The target is a CHY-type domain-containing protein from Micrococcales, and the sequence here may be just one domain of it.

Target sequence: MRDAPLDSHGIRVHGLPIDAETRCVHWNGPSDVVAIRFHCCDRFYPCHDCHEAVADHPSEVWDADEREVHALLCGACGATHAIETYLGVESCPACGAAFNPGCRLHRHLYFG

The binder is a 112-residue nanobody that starts as: EVQLVESGGGLVQAGGSLRLSCVASGIAISSLRIAWYRQPPGNERDWVATIYRGRIRYADSVKGRFTVSRDNAKNTLYLQMNSLEPEDTATYYCWDSFNNIWGQGTLVTVSS

Predicted starting complex, target first:
């Protein structure tokens, strides 16, 4: 698959996003407004499947001592959040947009 | 208060070299996860390279041409840019990913 980046609030989101709120071909419901900065390349992708579809390298998880890194983008408002903040919330602390609750099942794909 | 100040930008001919500096204040640069980003005219910021502890990673577009180094005694991060191309024209920023602090940027213009 070829990378098809889009901008979300001035931040480039890689992979297969379909709108400026970081929904993608894999996850495109109303609450799919989260993009993750990947440890391996420091680029935002809407989801793990997007990274695996277009990247020329395997994904890497963030280490436990890196939880202060701003690796979460809220596509609804453009705020970034530390990993530690994201893991403790169900909605964007800046704008209140709900995050897809199913994302908890996939956290191990991004964070150690 | 943590601050980052970039310097060293300027006009350089294609094939030339330039070294950028990012001076940190208010915190030891050795404790940070710091990245270089660049913003080409009319485009969004894109990742260039990251240093954390002993690991340095580069975007594919700059591998082999750009080198990151750190001088802890001067609290300074460097970006050595060799074999510059017109496509490297951008404002270059350093970013403290733990505190979400950006520098003001330094403009690099590569003429053909």
């Amino acid at each position: 698959m070829r990378d098809a980046p889009l901008d979300s609030h001035g931040i480039r989101v890689h992979g297969l996003p379909i709108d400026a709120e970081t929904r993608c071909v894999h996850w495109n419901g109303p609450s799919d407004v989260v993009a993750i900065r990947f440890h391996c390349c420091d680029r935002f992708y809407p989801c793990h499947d997007c990274h695996e579809a277009v990247a020329d390298h395997p994904s890497e998880v963030w280490d436990a001592d890196e939880r202060e890194v701003h690796a979460l983008l809220c596509g609804a408002c453009g705020a970034t959040h530390a990993i530690e903040t994201y893991l403790g919330v169900e909605s964007c602390p800046a704008c209140g947009a709900a995050f897809n609750p199913g994302c908890r099942l996939h956290r191990h794909l991004y964070f150690g | 208060e943590v601050q980052l100040v970039e310097s060293g930008g300027g006009l350089v001919q294609a094939g030339g070299s330039l070294r950028l500096s990012c001076v940190a204040s208010g915190i030891a640069i050795s404790s940070l996860r710091i990245a270089w980003y660049r913003q080409p005219p009319g485009n969004e910021r894109d990742w260039v390279a990251t240093i954390y502890r002993g690991r340095i990673r580069y975007a594919d577009s700059v591998k082999g041409r750009f080198t990151v180094s750190r001088d802890n005694a001067k609290n300074t991060l460097y970006l050595q840019m060799n074999s510059l191309e017109p496509e490297d024209t951008a404002t270059y920023y350093c970013w403290d990913s733990f505190n979400n602090i950006w520098g003001q940027g330094t403009l690099v213009t590569v003429s053909s």

The target's site spans strands and loops, mixing acidic residues (D42, E60, E66), arginines (R12, R37, R43), histidines (H39, H70) and hydrophobic side chains (W62, V69). Numbering runs sequentially along each chain, not by an antibody scheme.

All structures and binding changes here are computed, not measured. Each step mutates the running best, which is initially the starting design.

## Step 1: positions 52 and 97

Do Y52→E in CDR2 and S97→P in CDR3 help or hurt?

Prediction: They hurt. One swaps an aromatic ring for an acid, and the other constrains the backbone. Neither this variant nor the starting design docks reliably, so contacts cannot explain the loss.

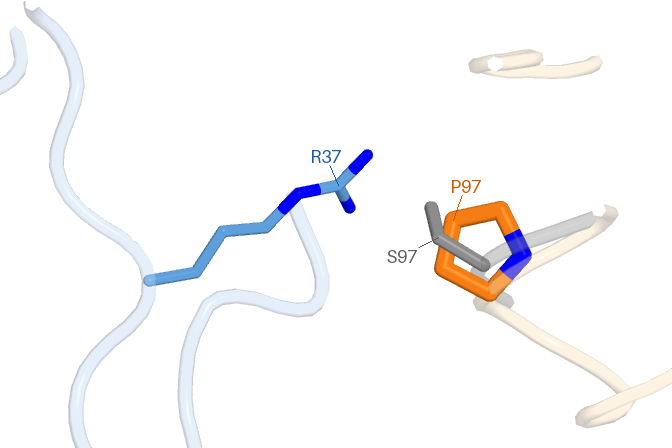
S97→P near target R37, with the old binder laid onto the new pose, the old side chain gray, the new one orange and target residues blue. Here and below, any dashes link polar atoms that lie close in one sampled model; the discussion ignores those that don't recur across predictions.

## Step 2: positions 33 and 95

Is binding gained or reduced with R33→S in CDR1 and W95→N in CDR3?

Prediction: Reduced. Two large side chains become small and polar, but there is no dependable pose to show what is lost.

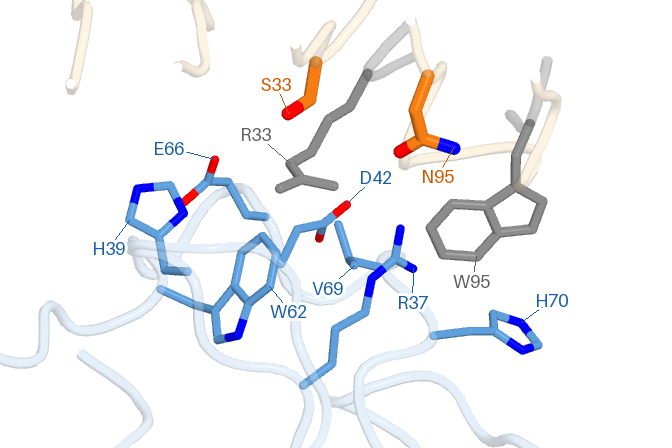
R33→S and W95→N, with target R37, D42 and W62.

## Step 3: positions 57 and 95

Do R57→D in CDR2 and W95→Q leave the binder's affinity intact?

Prediction: No, affinity drops. A charge is reversed and an aromatic ring removed, and the binder's placement is still too uncertain to suggest a cause. The starting design remains the running best.

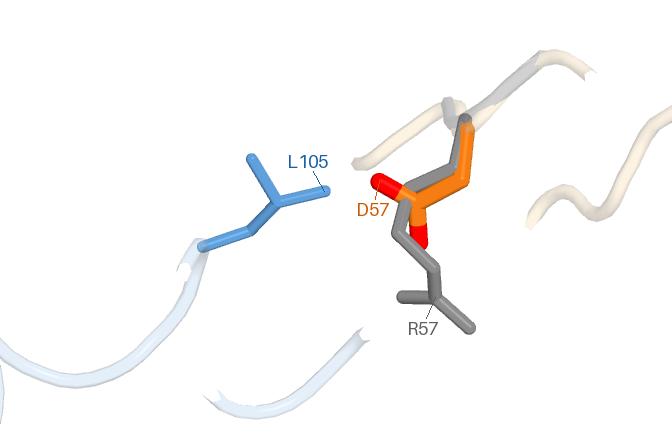
R57→D near target L105, with the old binder laid onto the new pose.

## Step 4: position 59

Does A59→Q in CDR2 leave the nanobody binding better or worse than the running best?

Prediction: Better. The binder now settles into a defined pose, with Q59 grazing target R43. Glutamine reaches farther than alanine and offers an amide suited to arginine, though so light a contact hardly explains the gain. Q59 is carried forward.

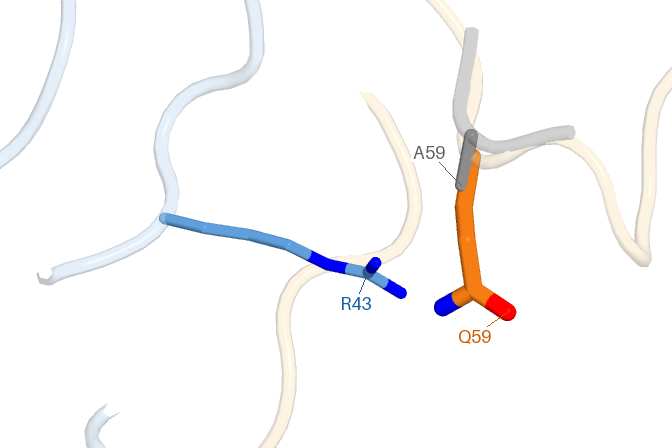
A59→Q beside target R43.

## Step 5: positions 33 and 57

Do R33→Q and R57→Q make the nanobody bind better?

Prediction: No, it binds far worse. In the running best, binder R33 forms a salt bridge with target D42 and rests on W62. Binder R57 pairs with target E60 and both hydrogen-bonds to and lies against H39. Neutral glutamines cannot form these salt bridges, which may be why the pose becomes uncertain.

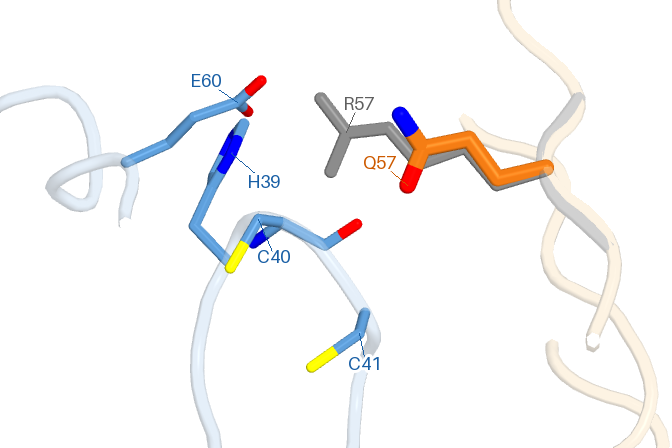
R57→Q near target H39, C40 and E60, with the variant laid onto the earlier design's pose.

## Step 6: positions 98 and 100

What happens to binding with F98→L and N100→I, both in CDR3?

Prediction: It likely falls sharply. Binder F98 lies against target E68 and V69, and N100 against target H70, whereas the variant has no reliable placement. Both replacements are hydrophobic, so greasiness alone seems insufficient here.

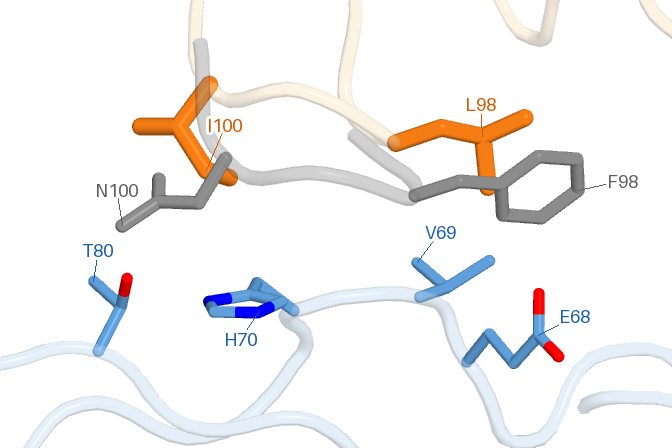
F98→L and N100→I, with target E68, V69, H70 and T80.

## Step 7: positions 95 and 100

Do W95→Y and N100→S help or hurt?

Prediction: They hurt badly. Before the change, binder W95 leans on target R37 and N100 on target H70; afterward, the pose is unresolved. Tryptophan's broad ring suits an arginine partner. The smaller replacements may cover these partners less well, but their effects cannot be separated.

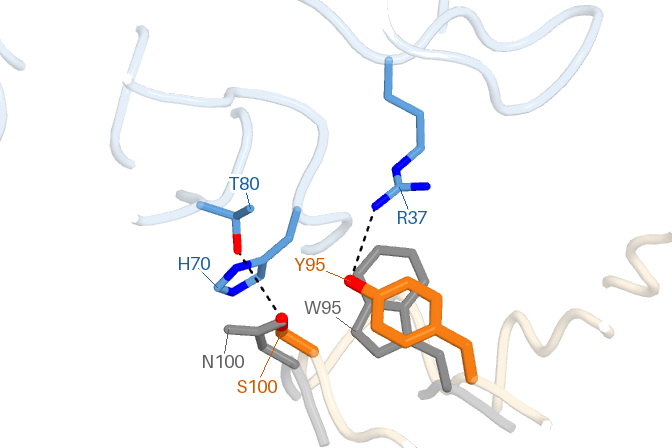
W95→Y and N100→S, with target R37, H70 and T80.

## Step 8: positions 55 and 95

Is binding gained or reduced with R55→K in CDR2 and W95→N?

Prediction: Greatly reduced. The variant no longer docks clearly. Binder R55 only brushes target E60, and lysine keeps its charge, so removing W95 from target R37 is a plausible cause, though it is not tested alone.

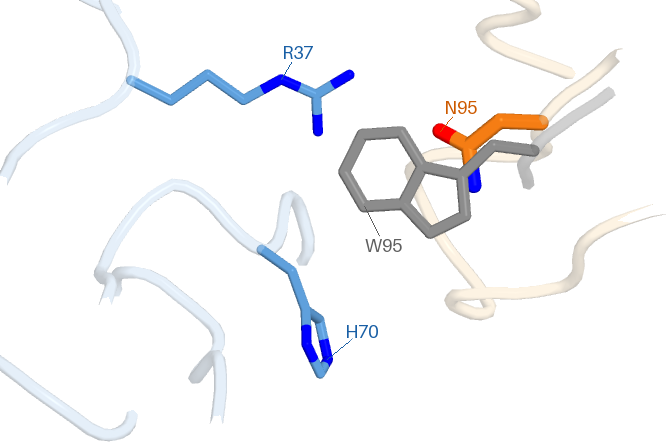
W95→N beside target R37 and H70.

## Step 9: positions 33 and 100

Do R33→V and N100→L leave affinity intact?

Prediction: No, affinity drops steeply. No trustworthy pose remains. Valine cannot reproduce binder R33's salt bridge to target D42, and leucine removes the polar amide beside target H70. Either could contribute.

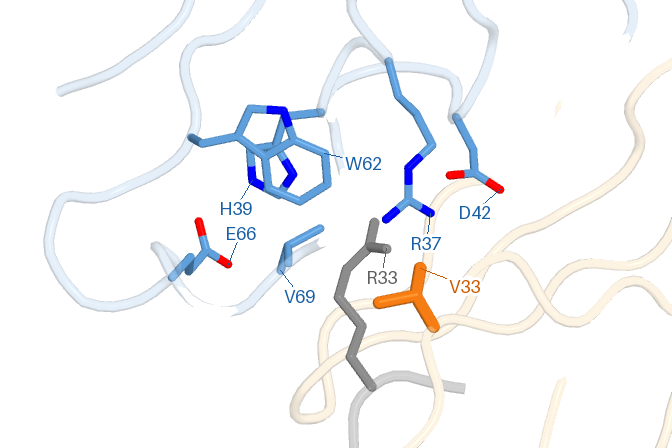
R33→V, with target H39, D42 and W62.

## Step 10: positions 33 and 95

Do R33→K and W95→F leave binding better or worse than the running best?

Prediction: Far worse. The mutations keep a positive charge for target D42 and an aromatic ring for target R37, yet the binder loses its defined position. Size and shape apparently matter at one or both sites. The step 4 design is still the running best.

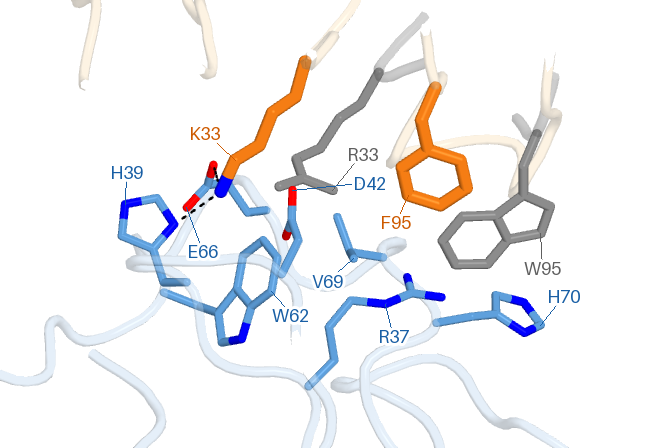
R33→K and W95→F, with target R37, D42 and W62.

## Step 11: positions 53 and 97

Do R53→K in CDR2 and S97→A make the nanobody bind better?

Prediction: Yes, binding goes up substantially. Binder R53's salt bridge to target D65 dwindles to a glancing contact with lysine, while A97 sits on target V69 as serine did. Elsewhere, binder T50 now meets target D42, and R55 gains a salt bridge to target E60.

Alanine may suit the nonpolar valine better, or releasing D65 may let CDR2 settle differently. Both mutations are carried forward.

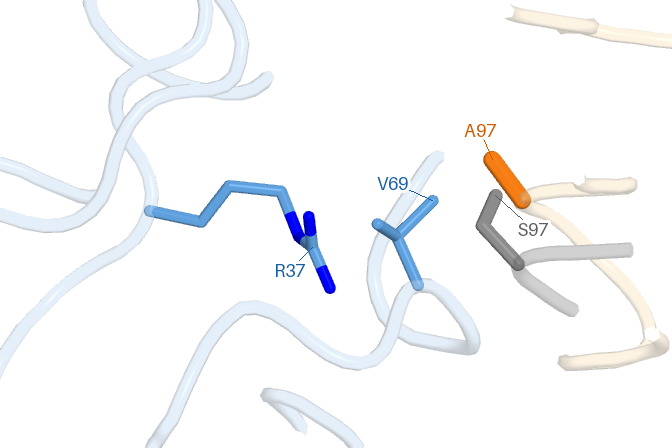
S97→A beside target R37 and V69.

## Step 12: positions 52 and 99

What happens to binding with Y52→H in CDR2 and N99→R in CDR3?

Prediction: It likely goes up. Binder residue 52 skims target E66 either way, and residue 99 has no steady partner before or after. Binder T50 even loses its packing against target D42, and R57 its hydrogen bond to target H39's backbone. The contacts do not explain the gain, but both mutations join the running best.

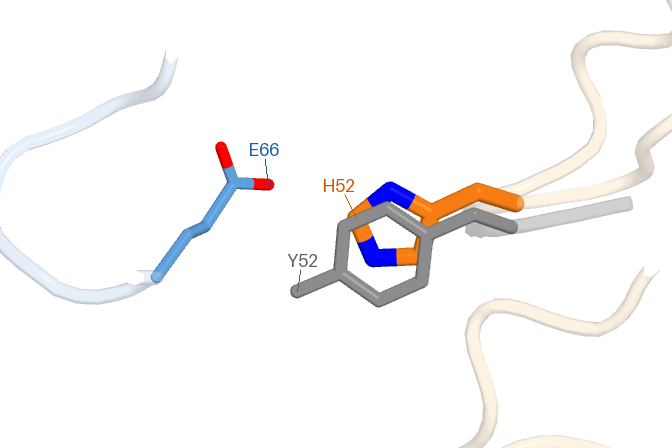
Y52→H beside target E66.

## Step 13: positions 52 and 53

Do the reversions H52→Y and K53→R help or hurt?

Prediction: They hurt. Binder residue 52 still only skims target E66, and R53, like the lysine it replaces, now has no steady contact. Binder R33 gains a salt bridge to target E66, so the contacts offer no clear reason for the decline. H52 and K53 stay.

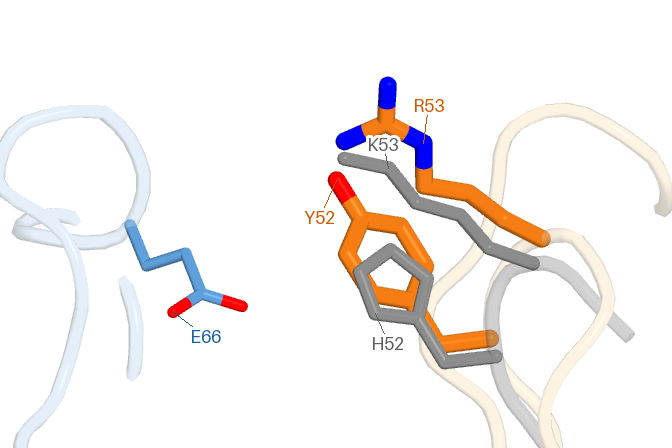
H52→Y and K53→R, with target E66.

## Step 14: positions 33 and 98

Is binding gained or reduced with R33→F and F98→V?

Prediction: Greatly reduced. Binder F33 lies against target R37, W62 and V69, but lacks arginine's salt bridge to D42 and hydrogen bond to H39's backbone. Binder V98 keeps target V69 and trades E66 for E68.

CDR2 gains contacts with target D42, D65 and E66, while binder Y37 and N100 lose hydrogen bonds to target R37 and H70, and binder A97 leaves target V69. The new contacts apparently cannot compensate.

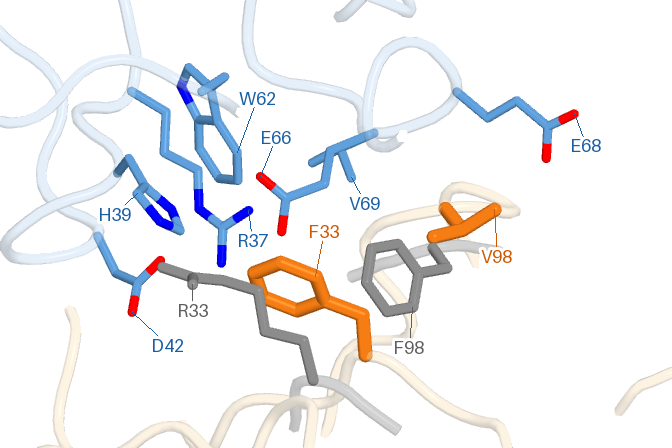
R33→F and F98→V, with target D42, W62, E66, E68 and V69.

## Step 15: positions 33 and 100

Do R33→P and N100→S leave affinity intact?

Prediction: No, affinity falls sharply. The pose becomes indeterminate. Proline cannot supply arginine's bonds to target H39 and D42 and may distort CDR1. Serine may be too short to hydrogen-bond to target H70 as binder N100 does.

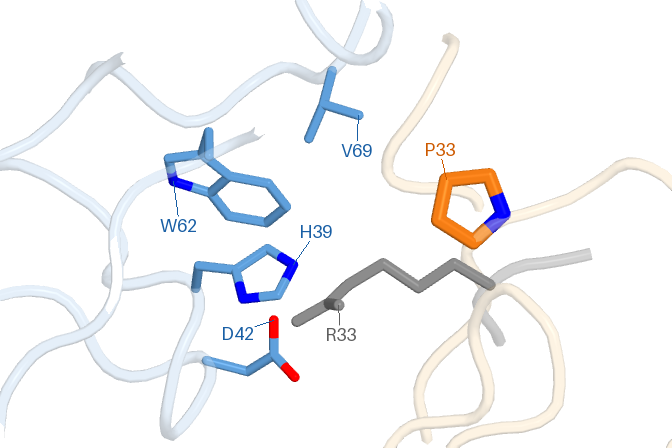
R33→P, with target H39, D42, W62 and V69.

## Step 16: position 57

Does R57→Y leave binding better or worse than the running best?

Prediction: Far worse. Binder R57 forms a salt bridge with target E60 and a hydrogen bond to C40's backbone, while tyrosine merely rests on C40. Binder R33 gains a hydrogen bond to target H39, without offsetting the loss. This single mutation suggests that position 57 needs a long, positively charged hydrogen-bond donor.

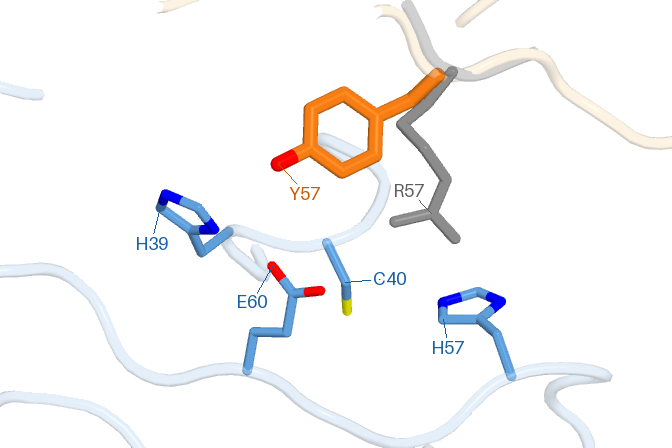
R57→Y, with target H39, C40, H57 and E60.

## Step 17: position 98

Does F98→A make the nanobody bind better?

Prediction: No, it binds worse. Binder F98 covers target E66 and V69, whereas alanine meets only E68. Binder R33 again gains a hydrogen bond to target H39, but the ring's broad packing is probably worth more.

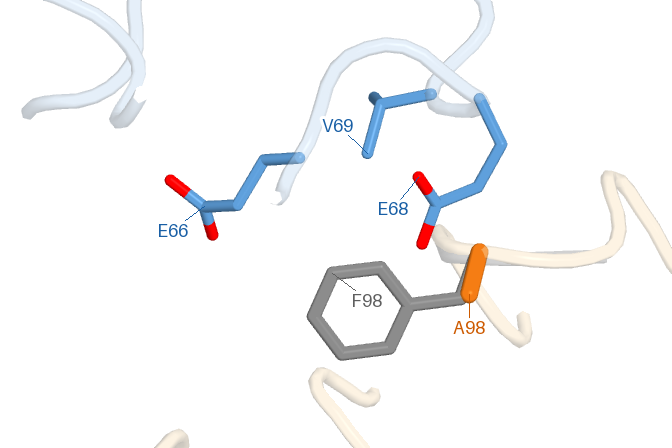
F98→A, with target E66, E68 and V69.

## Step 18: positions 52 and 100

What happens to binding with H52→R and N100→K?

Prediction: It likely drops steeply. Binder H52 only grazes target E66, while N100 nestles against target H70 and hydrogen-bonds to it. The variant cannot be placed reliably. Long cationic side chains may fit poorly at either position, despite the acids in the site.

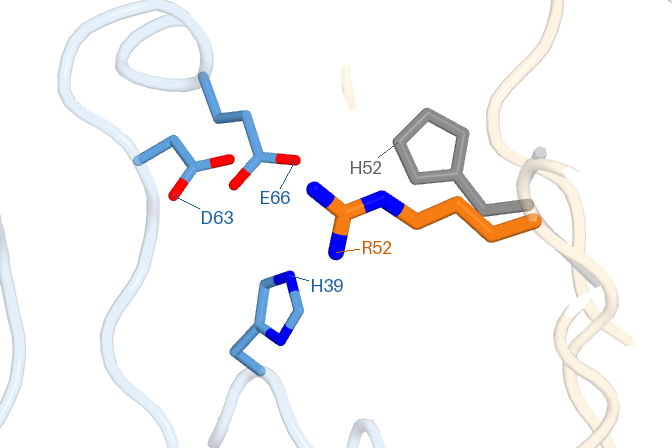
H52→R near target H39, D63 and E66, with the variant laid onto the earlier design's pose.

## Step 19: positions 55 and 98

Do R55→S and F98→L help or hurt?

Prediction: They hurt badly. Serine loses binder R55's salt bridge to target E60 and finds no steady partner. Binder L98 keeps target E66 but loses V69. Both losses plausibly contribute, despite an added hydrogen bond from binder R33 to target H39.

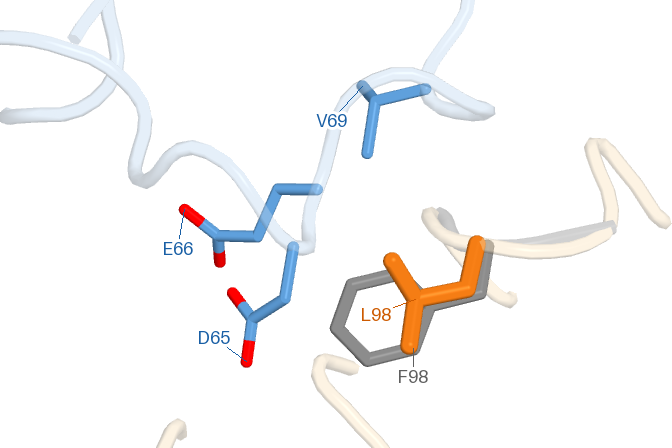
F98→L, with target D65, E66 and V69.

## What this target wants

The best design overall comes from step 12 and is predicted to bind far better than the start. It carries Y52→H, R53→K, A59→Q, S97→A and N99→R.

Final sequence: EVQLVESGGGLVQAGGSLRLSCVASGIAISSLRIAWYRQPPGNERDWVATIHKGRIRYQDSVKGRFTVSRDNAKNTLYLQMNSLEPEDTATYYCWDAFRNIWGQGTLVTVSS

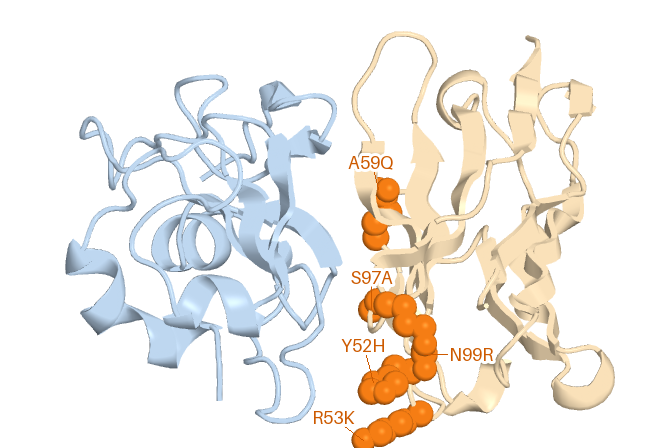
The final complex, with the target pale blue, the binder pale orange and side chains that differ from the start as orange spheres.

The predictions favor arginines facing the target's acids: binder R33 for target D42, and R55 and R57 for target E60. R33 and R57 also hydrogen-bond to the target's backbone. A polar glutamine is favored at binder position 59, where it ends up hydrogen-bonding to target R43.

In CDR3, they favor a broad tryptophan at 95 against target R37, a small alanine at 97 and an aromatic phenylalanine at 98 against target V69, and an asparagine at 100 bonding to target H70. Binder H52, K53 and R99 belong to favorable pairs of mutations but make little or no contact. Only positions 57, 59 and 98 are tested alone.

The modelled interface also uses positions that are never mutated, mostly in the framework. Binder Y37 and T50 hydrogen-bond to target D42, and W47 lies over target C41, D42 and R43. Binder E44 and D46 form salt bridges with target R12, R45 pairs backbone to backbone with target G10 and R12, and binder K63 reaches target D56.

The predictions argue against exchanging the arginines at 33, 55 and 57 for neutral residues, shrinking the rings at 95 and 98, or replacing N100. Even conservative swaps deserve caution, since lysine at 33 together with phenylalanine at 95 is predicted to bind far worse.